Student: The target is an HPr family phosphocarrier protein from Paraburkholderia: MVVMEGWVEVDRRWGRPGYEPTTVACIASGFVSEIVCFANGRFVNGKDAMSVMSLRVRPGTEVRIVATGPDEAAAVQAVCEVLGPQRAAADVYRQTC

The starting antibody Fv is: VH: QVQLQESGPGLVKPSETLSLTCTVSGFSVTSDNSHWVRQAPGKGLEWLGVIFVDGEIEYNTPFTSRLTISVDTSKNQFSLKLSSVTAADTAVYYCARYDRDENFHWGQGTLVTVSS VL: EIVLTQSPDFQSVTPKEKVTITCRASQSALFIVHWYQQKPDQSPKLLIKHAAVLQSGIPSRFSGSGSGTDFTLTINSLEAEDAATYYCQQLLETPYTFGQGTKLEIK

Folding the sequences together gives this model.
């Protein structure tokens, strides 16, 4: 498998503490894989909070997560989980960061 | 079926404005990013600019003062205007749609010659 | 701005041989690099996306690799129909630059 991809709709909690670009970048930075997010027609580096902010996603925006590397499947799953409605508690991700 | 069709004059005089339109069929022009790319005879591909799905526009640096890209949703078209043209602007101009699966869909291209 | 420099500019190649084309980026494009084939009087055709993902309908003799600043397109056993010009393009950030192109001819 050359790259791993996933799709997620941004959860309605986006913009609250623990549901923001810095949270995404922090979680993504825990993986060896390179990670990009694709939304609103743009790619951004998923490990860079300013880049993630520039996507200007809102609740309901569809985001594609694309990763390549030794932990690509876990990376895609983790970033999709952070962004999406199936996310566990926000405190888990804040504490990990 | 042709998804993208460039149209416009094939000959433009120096110092005038090159104007092209891309008609999109089968899809809303606003559903995907709309790009312009050109290729001078015997030369490589040159990216000119994009209108993103959210309406933001970006141009390649050399063209920021001369290039305008716009969309007409009522006609399902997007357009390019390049002002103050010279012979260096002679090229095949492509419109292209970049879809959510990250595929470019190219028009067939149209040659525009800048000549007196 | 990410500048892409391809190598070589031109190569004359014997059928059945392996061909390697490189694309170097002036700064990291991560893995968001596409490869295109263009034949005379045709629109470019996507071969590889994301540096290494072979597109549907493209022969398996084509492959891509690389990330960061160094990318490679490989044709493992050149066929006569592969005579064309090849381009890399990065789509990580605007301007979405192309490499200058590599022209392959058959000996």
């Amino acid at each position: 498998m050359v790259v791993m991809e996933g799709w997620v709709e941004v959860d309605r909690r986006w913009g609250r503490p623990g549901y923001e670009p810095t949270t995404v970048a922090c979680i993504a930075s825990g993986f060896v894989s390179e990670i990009v997010c694709f939304a609103n027609g743009r790619f951004v580096n998923g490990k860079d909070a300013m880049s993630v902010m520039s996507l200007r996603v809102r609740p309901g925006t569809e985001v594609r997560i694309v990763a390549t590397g030794p932990d690509e499947a876990a990376a895609v799953q983790a970033v999709c989980e952070v962004l999406g409605p199936q996310r566990a508690a926000a405190d888990v991700y804040r504490q990990t960061c | 079926q042709v998804q993208l069709q460039e149209s416009g004059p094939g000959l433009v005089k120096p110092s005038e404005t090159l104007s092209l339109t891309c008609t999109v069929s089968g899809f809303s022009v606003t559903s995907d990013n709309s790009h312009w790319v050109r290729q001078a005879p015997g030369k490589g591909l040159e990216w000119l600019g994009v209108i993103f799905v959210d309406g933001e526009i970006e141009y390649n640096t050399p063209f920021t003062s001369r290039l305008t890209i716009s969309v007409d949703t009522s006609k399902n078209q997007f357009s390019l205007k390049l002002s103050s043209v010279t012979a260096a602007d002679t090229a095949v101009y492509y419109c292209a749609r970049y879809d959510r699966d990250e595929n470019f869909h190219w028009g067939q291209g149209t040659l525009v010659t800048v000549s007196s | 701005e990410i500048v892409l420099t391809q190598s070589p500019d031109f190569q004359s190649v014997t059928p059945k041989e392996k061909v390697t084309i490189t694309c170097r980026a002036s700064q990291s494009a991560l893995f968001i690099v596409h490869w295109y084939q263009q034949k005379p009087d045709q629109s470019p055709k996507l071969l590889i996306k994301h540096a290494a993902v072979l597109q549907s309908g493209i022969p398996s003799r084509f492959s891509g690799s690389g990330s960061g600043t160094d990318f490679t397109l490989t044709i493992n056993s050149l066929e006569a129909e592969d005579a064309a010009t090849y381009y890399c393009q990065q789509l990580l950030e605007t301007p979405y630059t192309f490499g200058q192109g590599t022209k392959l001819e058959i000996k």

Tutor: The structures and binding effects we discuss are all predicted by computer rather than measured in a laboratory.

Student: Numbering each chain sequentially, what does VL L92V in CDR-L3 do?

Tutor: It is predicted to diminish binding greatly. VL Leu92 only grazes target Phe43 and Asn45, yet with valine the antibody cannot be placed reliably. Such light contacts do not explain so large a loss.

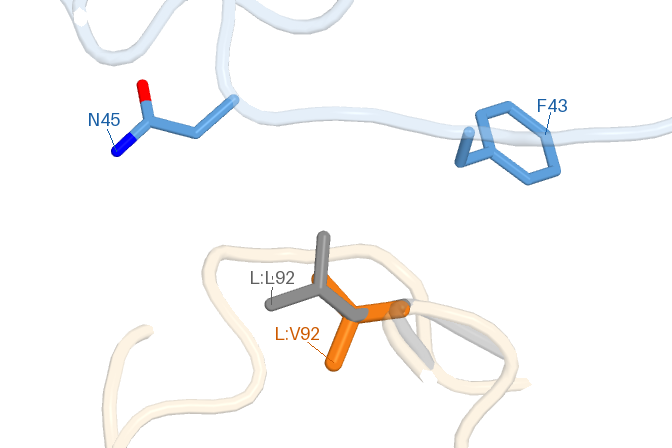
VL L92V is shown by target Phe43 and Asn45, with the old side chain gray, the new one orange and target residues blue. Each close-up shows one of several predicted models, with close polar atoms joined by dashes; the text counts only contacts that most of the models share.

Student: What about VL A52S in CDR-L2?

Tutor: This mutant ranks about level with the start, which we keep. VL Ala52 has no stable contact, and serine's added hydroxyl brings only a brush with target Val2 and Val3.

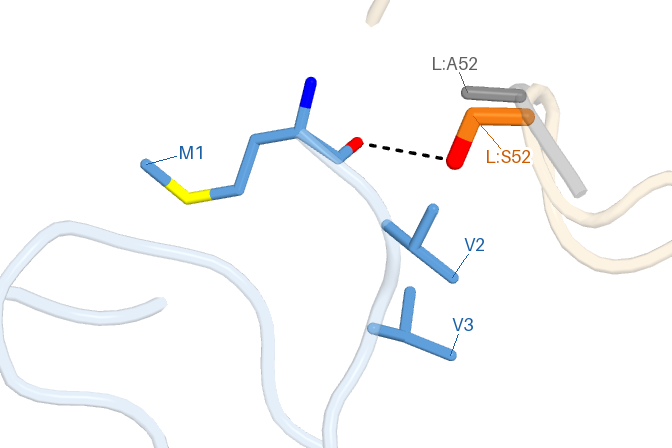
VL A52S is shown with target Met1, Val2 and Val3.

Student: And VH E56D in CDR-H2?

Tutor: It is predicted to be harmless, but is not kept. VH Glu56 forms salt bridges with target Arg42 and Arg56, while the shorter aspartate reaches only Arg42. The other bridge seems dispensable, perhaps because VH Asp54 also pairs with target Arg56.

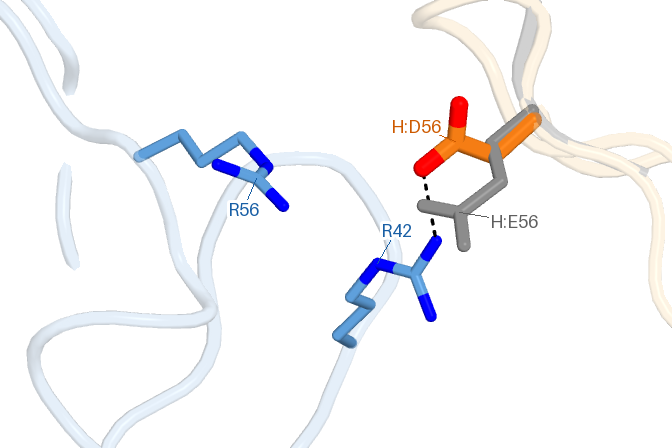
VH E56D is shown with target Arg42 and Arg56.

Student: How does VL H50A in CDR-L2 fare?

Tutor: It ranks lower. VL His50 rests against target Val66, and with alanine the binding arrangement becomes uncertain. A methyl group probably cannot fill the space the ring occupies.

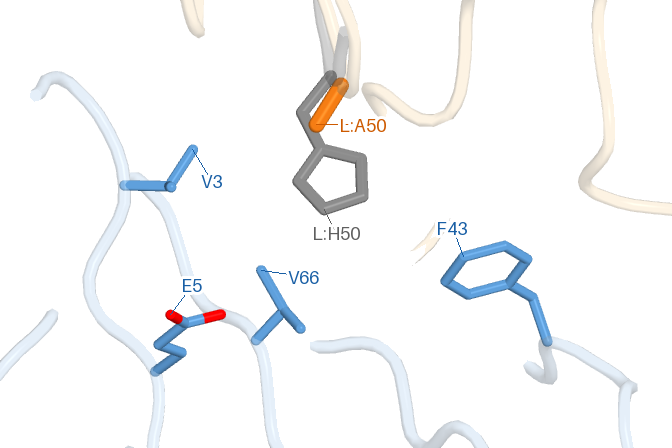
VL H50A is shown with target Val3, Glu5, Phe43 and Val66.

Student: What happens with VH F52Y in CDR-H2?

Tutor: The change is predicted to be very harmful. VH Phe52 lies against target Gly41 and Arg42, and the tyrosine mutant yields no dependable complex. The extra hydroxyl may lack room or a hydrogen-bond partner.

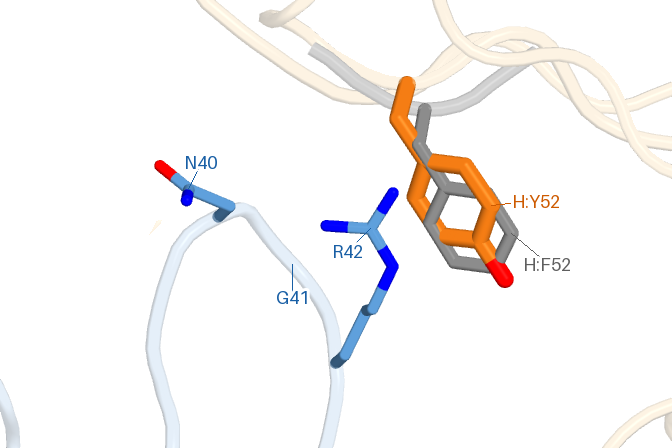
VH F52Y is shown with target Asn40, Gly41 and Arg42.

Student: And VH R100S in CDR-H3?

Tutor: The ranking hardly moves, so arginine stays. Serine loses the salt bridge to target Glu62 but keeps a backbone hydrogen bond to target Arg64. That charge pair apparently contributes little.

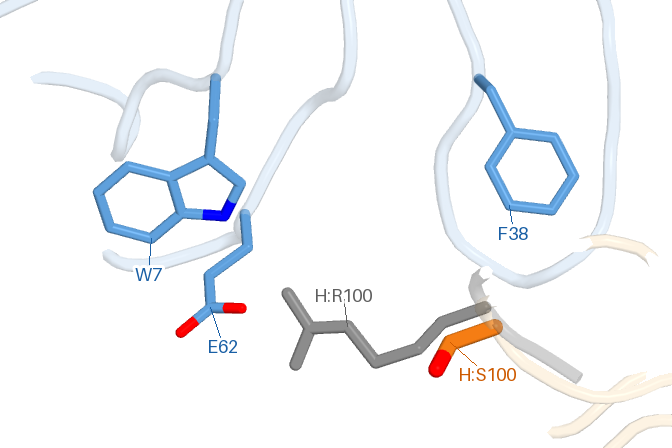
VH R100S is shown with target Trp7, Phe38 and Glu62.

Student: Back in CDR-H2, what does VH F52N do?

Tutor: It is predicted to be harmless, though it is not adopted. The ring's packing against target Gly41 and Arg42 gives way to faint contact with Asn40 and Arg42. An aromatic ring thus seems unnecessary, and since polar asparagine is tolerated, tyrosine's problem is more plausibly size.

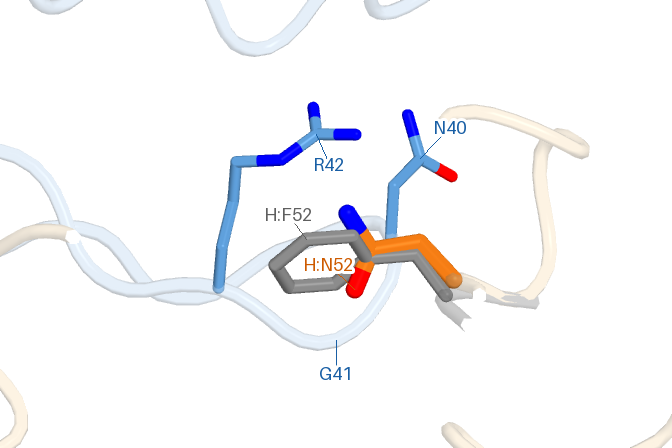
VH F52N is shown with target Asn40, Gly41 and Arg42.

Student: What about VL F31L in CDR-L1?

Tutor: This mutant ranks far lower. VL Phe31 spreads across the target's strands, touching Glu34, Val36, Val66, Ala67 and Thr68. Leucine gives no trustworthy placement, suggesting that hydrophobicity alone cannot replace the broad, flat ring.

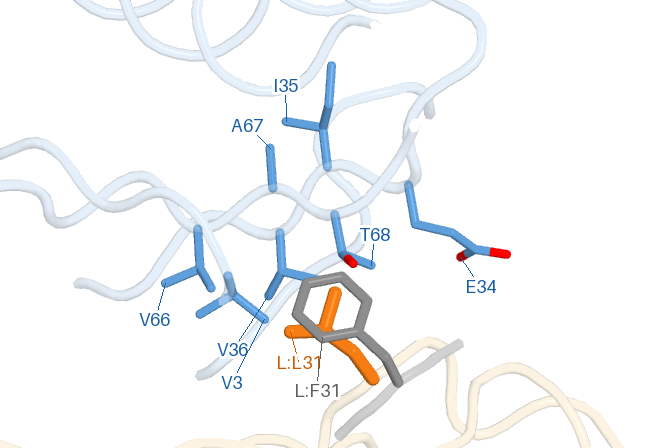
VL F31L is shown with target residues including Glu34, Val36, Val66 and Thr68.

Student: And proline there, VL F31P?

Tutor: It too is predicted to diminish binding sharply, and its contacts cannot be assigned with confidence. Proline probably covers little of the ring's patch and may also distort the loop.

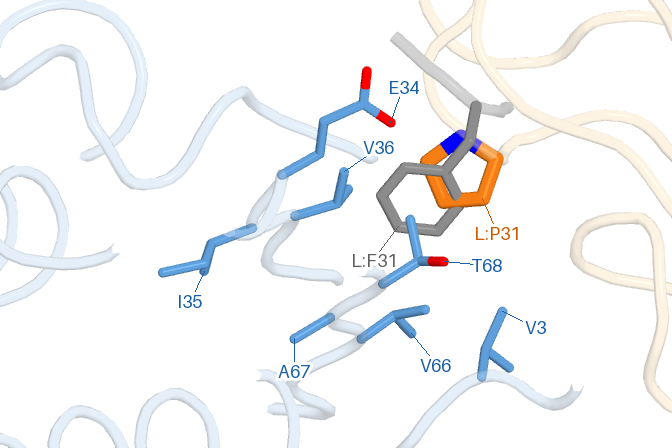
VL F31P is shown with target residues including Glu34, Val36, Val66 and Thr68.

Student: Next door, how does VL I32F do?

Tutor: It ranks far below the start. VL Ile32 fits against target Val36 and Phe43, whereas the mutant has no convincing docked arrangement. A ring may be too bulky for this spot.

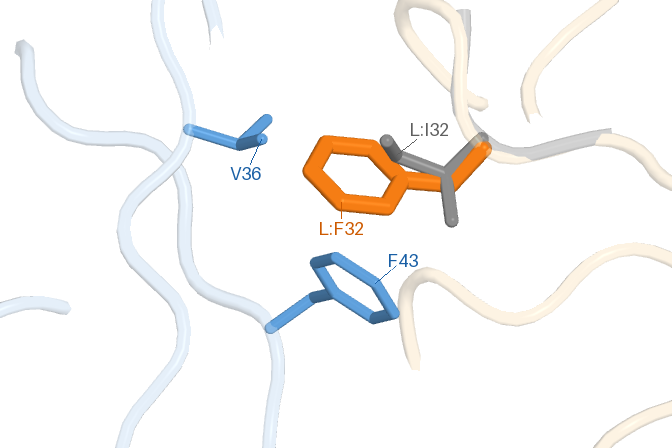
VL I32F, laid onto the earlier design's pose, is shown with target Val36 and Phe43.

Student: What does VH E102M in CDR-H3 do?

Tutor: It is predicted to boost binding greatly, and this mutant becomes the best design so far. VH Glu102 forms a salt bridge with target Arg64, but it also lies against target Phe38 and Phe43, close to the like charge of Glu5. Methionine gives up the bridge and nestles among target Glu5, Phe38, Phe43, Arg64 and Val66, while VL His50 gains contact with target Phe43. A flexible, uncharged side chain likely relieves the repulsion and suits this largely hydrophobic patch.

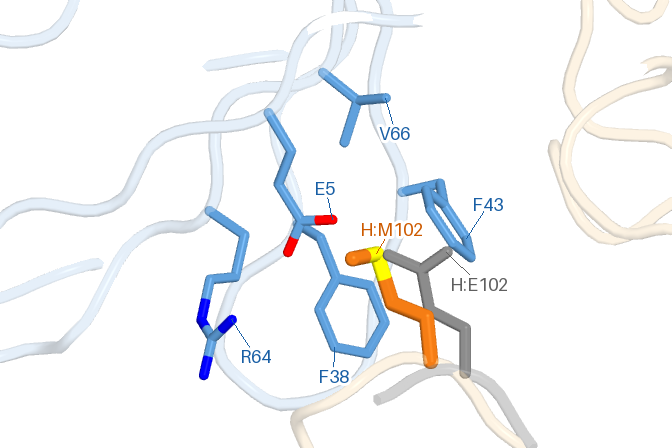
VH E102M is shown with target Glu5, Phe38, Phe43, Arg64 and Val66.

Student: With that methionine in place, what about VH Y98L in the same loop?

Tutor: It ranks higher and is carried forward. VH Tyr98 contacts target Phe38 and Phe43, while leucine contacts only Phe38. Elsewhere, VL His50 now meets target Val3, and VL Ala52 meets target Met1. The smaller side chain may let the antibody settle differently, though its own contacts do not explain the gain.

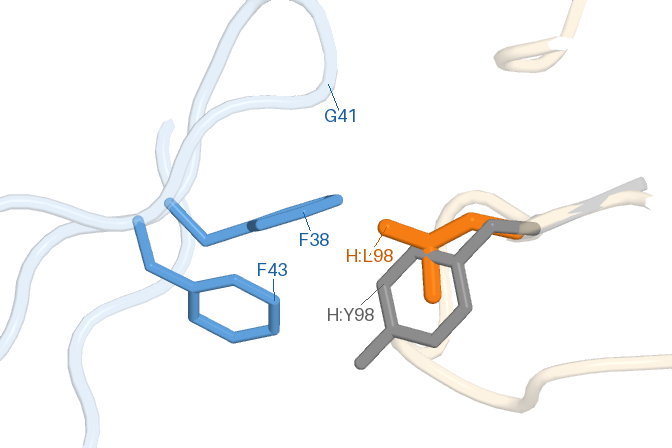
VH Y98L is shown with target Phe38, Gly41 and Phe43.

Student: How does VL F31N fare on this background?

Tutor: It is predicted to be very harmful. Asparagine hydrogen-bonds to target Thr68 and the backbone of Val66, but the ring's wide packing shrinks to Thr68 alone. VL His50 and Ser67 gain hydrogen bonds to target Glu5 and Glu34, respectively. Meanwhile, VL His50 loses target Val3 and Phe43, and VL Ala52 loses target Met1. The new polar bonds apparently cannot repay the lost packing.

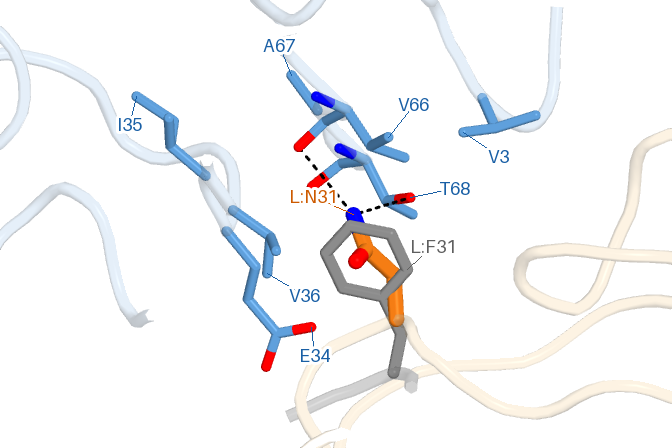
VL F31N is shown with target residues including Glu34, Val36, Val66 and Thr68.

Student: And VL L91W in CDR-L3?

Tutor: It ranks alongside the best design so far, so leucine stays. Both side chains lean on target Phe43, and the larger tryptophan finds no additional partner.

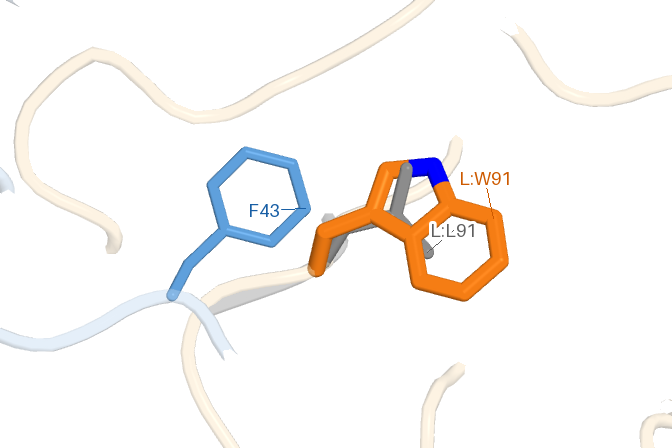
VL L91W is shown with target Phe43.

Student: What about VH V53T in CDR-H2?

Tutor: Predicted binding is essentially unchanged, and valine is retained. VH Val53 sits against target Asn40, which the similarly shaped but polar threonine only skims. The contacts of VL His50 with target Val3 and VL Ala52 with target Met1 also disappear, suggesting that they matter little.

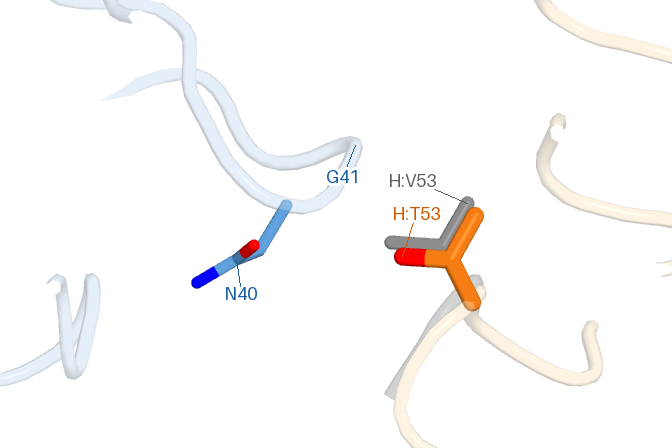
VH V53T is shown with target Asn40 and Gly41.

Student: What does VH R100S do now that CDR-H3 has changed around it?

Tutor: Again it is predicted to be harmless and is not kept. The salt bridge to target Glu62 and the backbone hydrogen bond to target Arg64 both go this time, leaving glancing contact with Phe38 and Arg64. Neither bond appears essential.

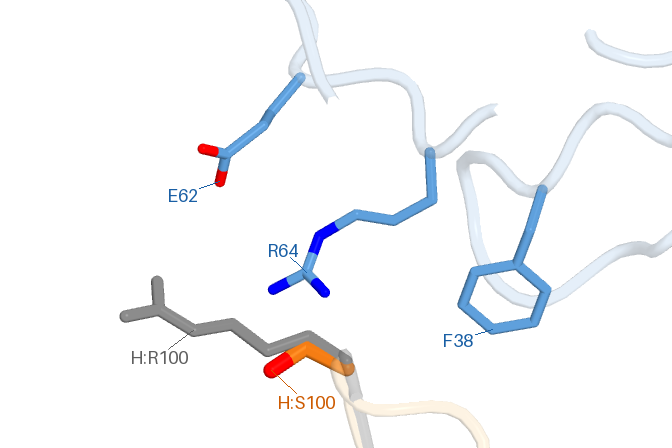
VH R100S is shown with target Phe38, Glu62 and Arg64.

Student: And VH N33S in CDR-H1?

Tutor: This change is predicted to be helpful and joins the best design so far. Like asparagine, serine touches target Gly41 and hydrogen-bonds to its backbone. The gains lie elsewhere: VH Val53 forms a backbone-to-backbone hydrogen bond with target Asn40, VH Glu56 presses against target Arg56, and VH Leu98 reaches target Phe43. The shorter side chain may draw the surfaces closer while preserving its own bond.

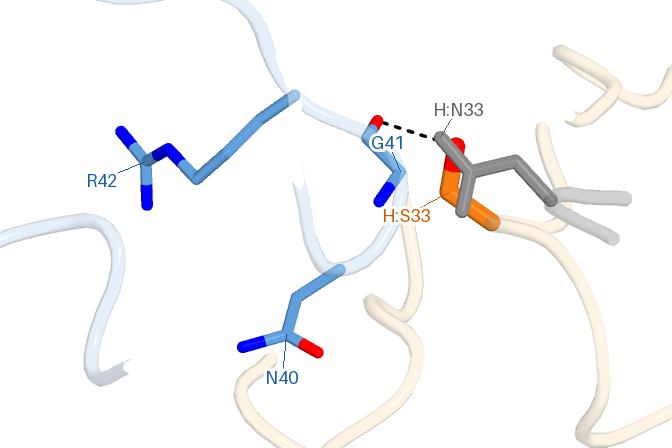
VH N33S is shown with target Asn40, Gly41 and Arg42.

Student: Which design ranks highest overall?

Tutor: The one combining VH N33S, Y98L and E102M, with VL unchanged. It ranks far above the start, and its interface is predicted with confidence: VH: QVQLQESGPGLVKPSETLSLTCTVSGFSVTSDSSHWVRQAPGKGLEWLGVIFVDGEIEYNTPFTSRLTISVDTSKNQFSLKLSSVTAADTAVYYCARLDRDMNFHWGQGTLVTVSS VL: EIVLTQSPDFQSVTPKEKVTITCRASQSALFIVHWYQQKPDQSPKLLIKHAAVLQSGIPSRFSGSGSGTDFTLTINSLEAEDAATYYCQQLLETPYTFGQGTKLEIK

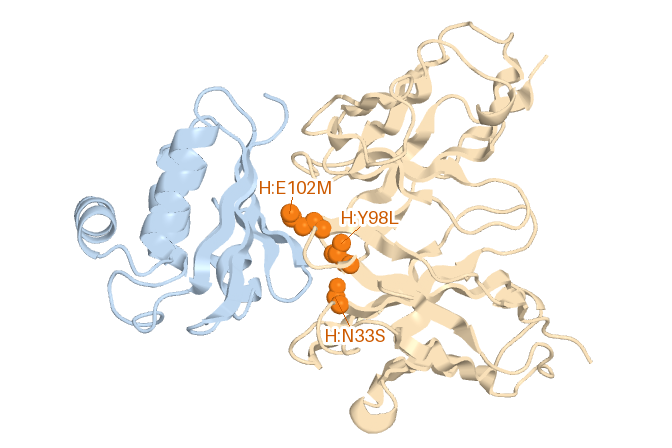
The whole final complex is shown with the target pale blue, the binder pale orange and side chains that differ from the start as orange spheres.

Student: So what does this target want from a binder?

Tutor: The predictions favor well-fitted hydrophobic cover for the target's strand residues Val36, Phe38, Phe43 and Val66. That means a broad aromatic ring at VL Phe31, aliphatic side chains at VL Ile32 and VH Leu98, and a flexible, uncharged one at VH Met102. They also favor keeping VL His50 and Leu92.

At the target's Asn40 and Gly41 loop, they prefer a small hydrogen-bonding residue, VH Ser33. Acidic VH Asp54, Glu56 and Glu58 complement target Arg42 and Arg56, although not every salt bridge seems needed. VH positions 53, 56 and 100 and VL positions 52 and 91 tolerate the changes tried.

The predictions argue against glutamate at VH 102 beside target Glu5, tyrosine at VH 52, phenylalanine at VL 32, and giving up the ring of VL Phe31, even in exchange for hydrogen bonds.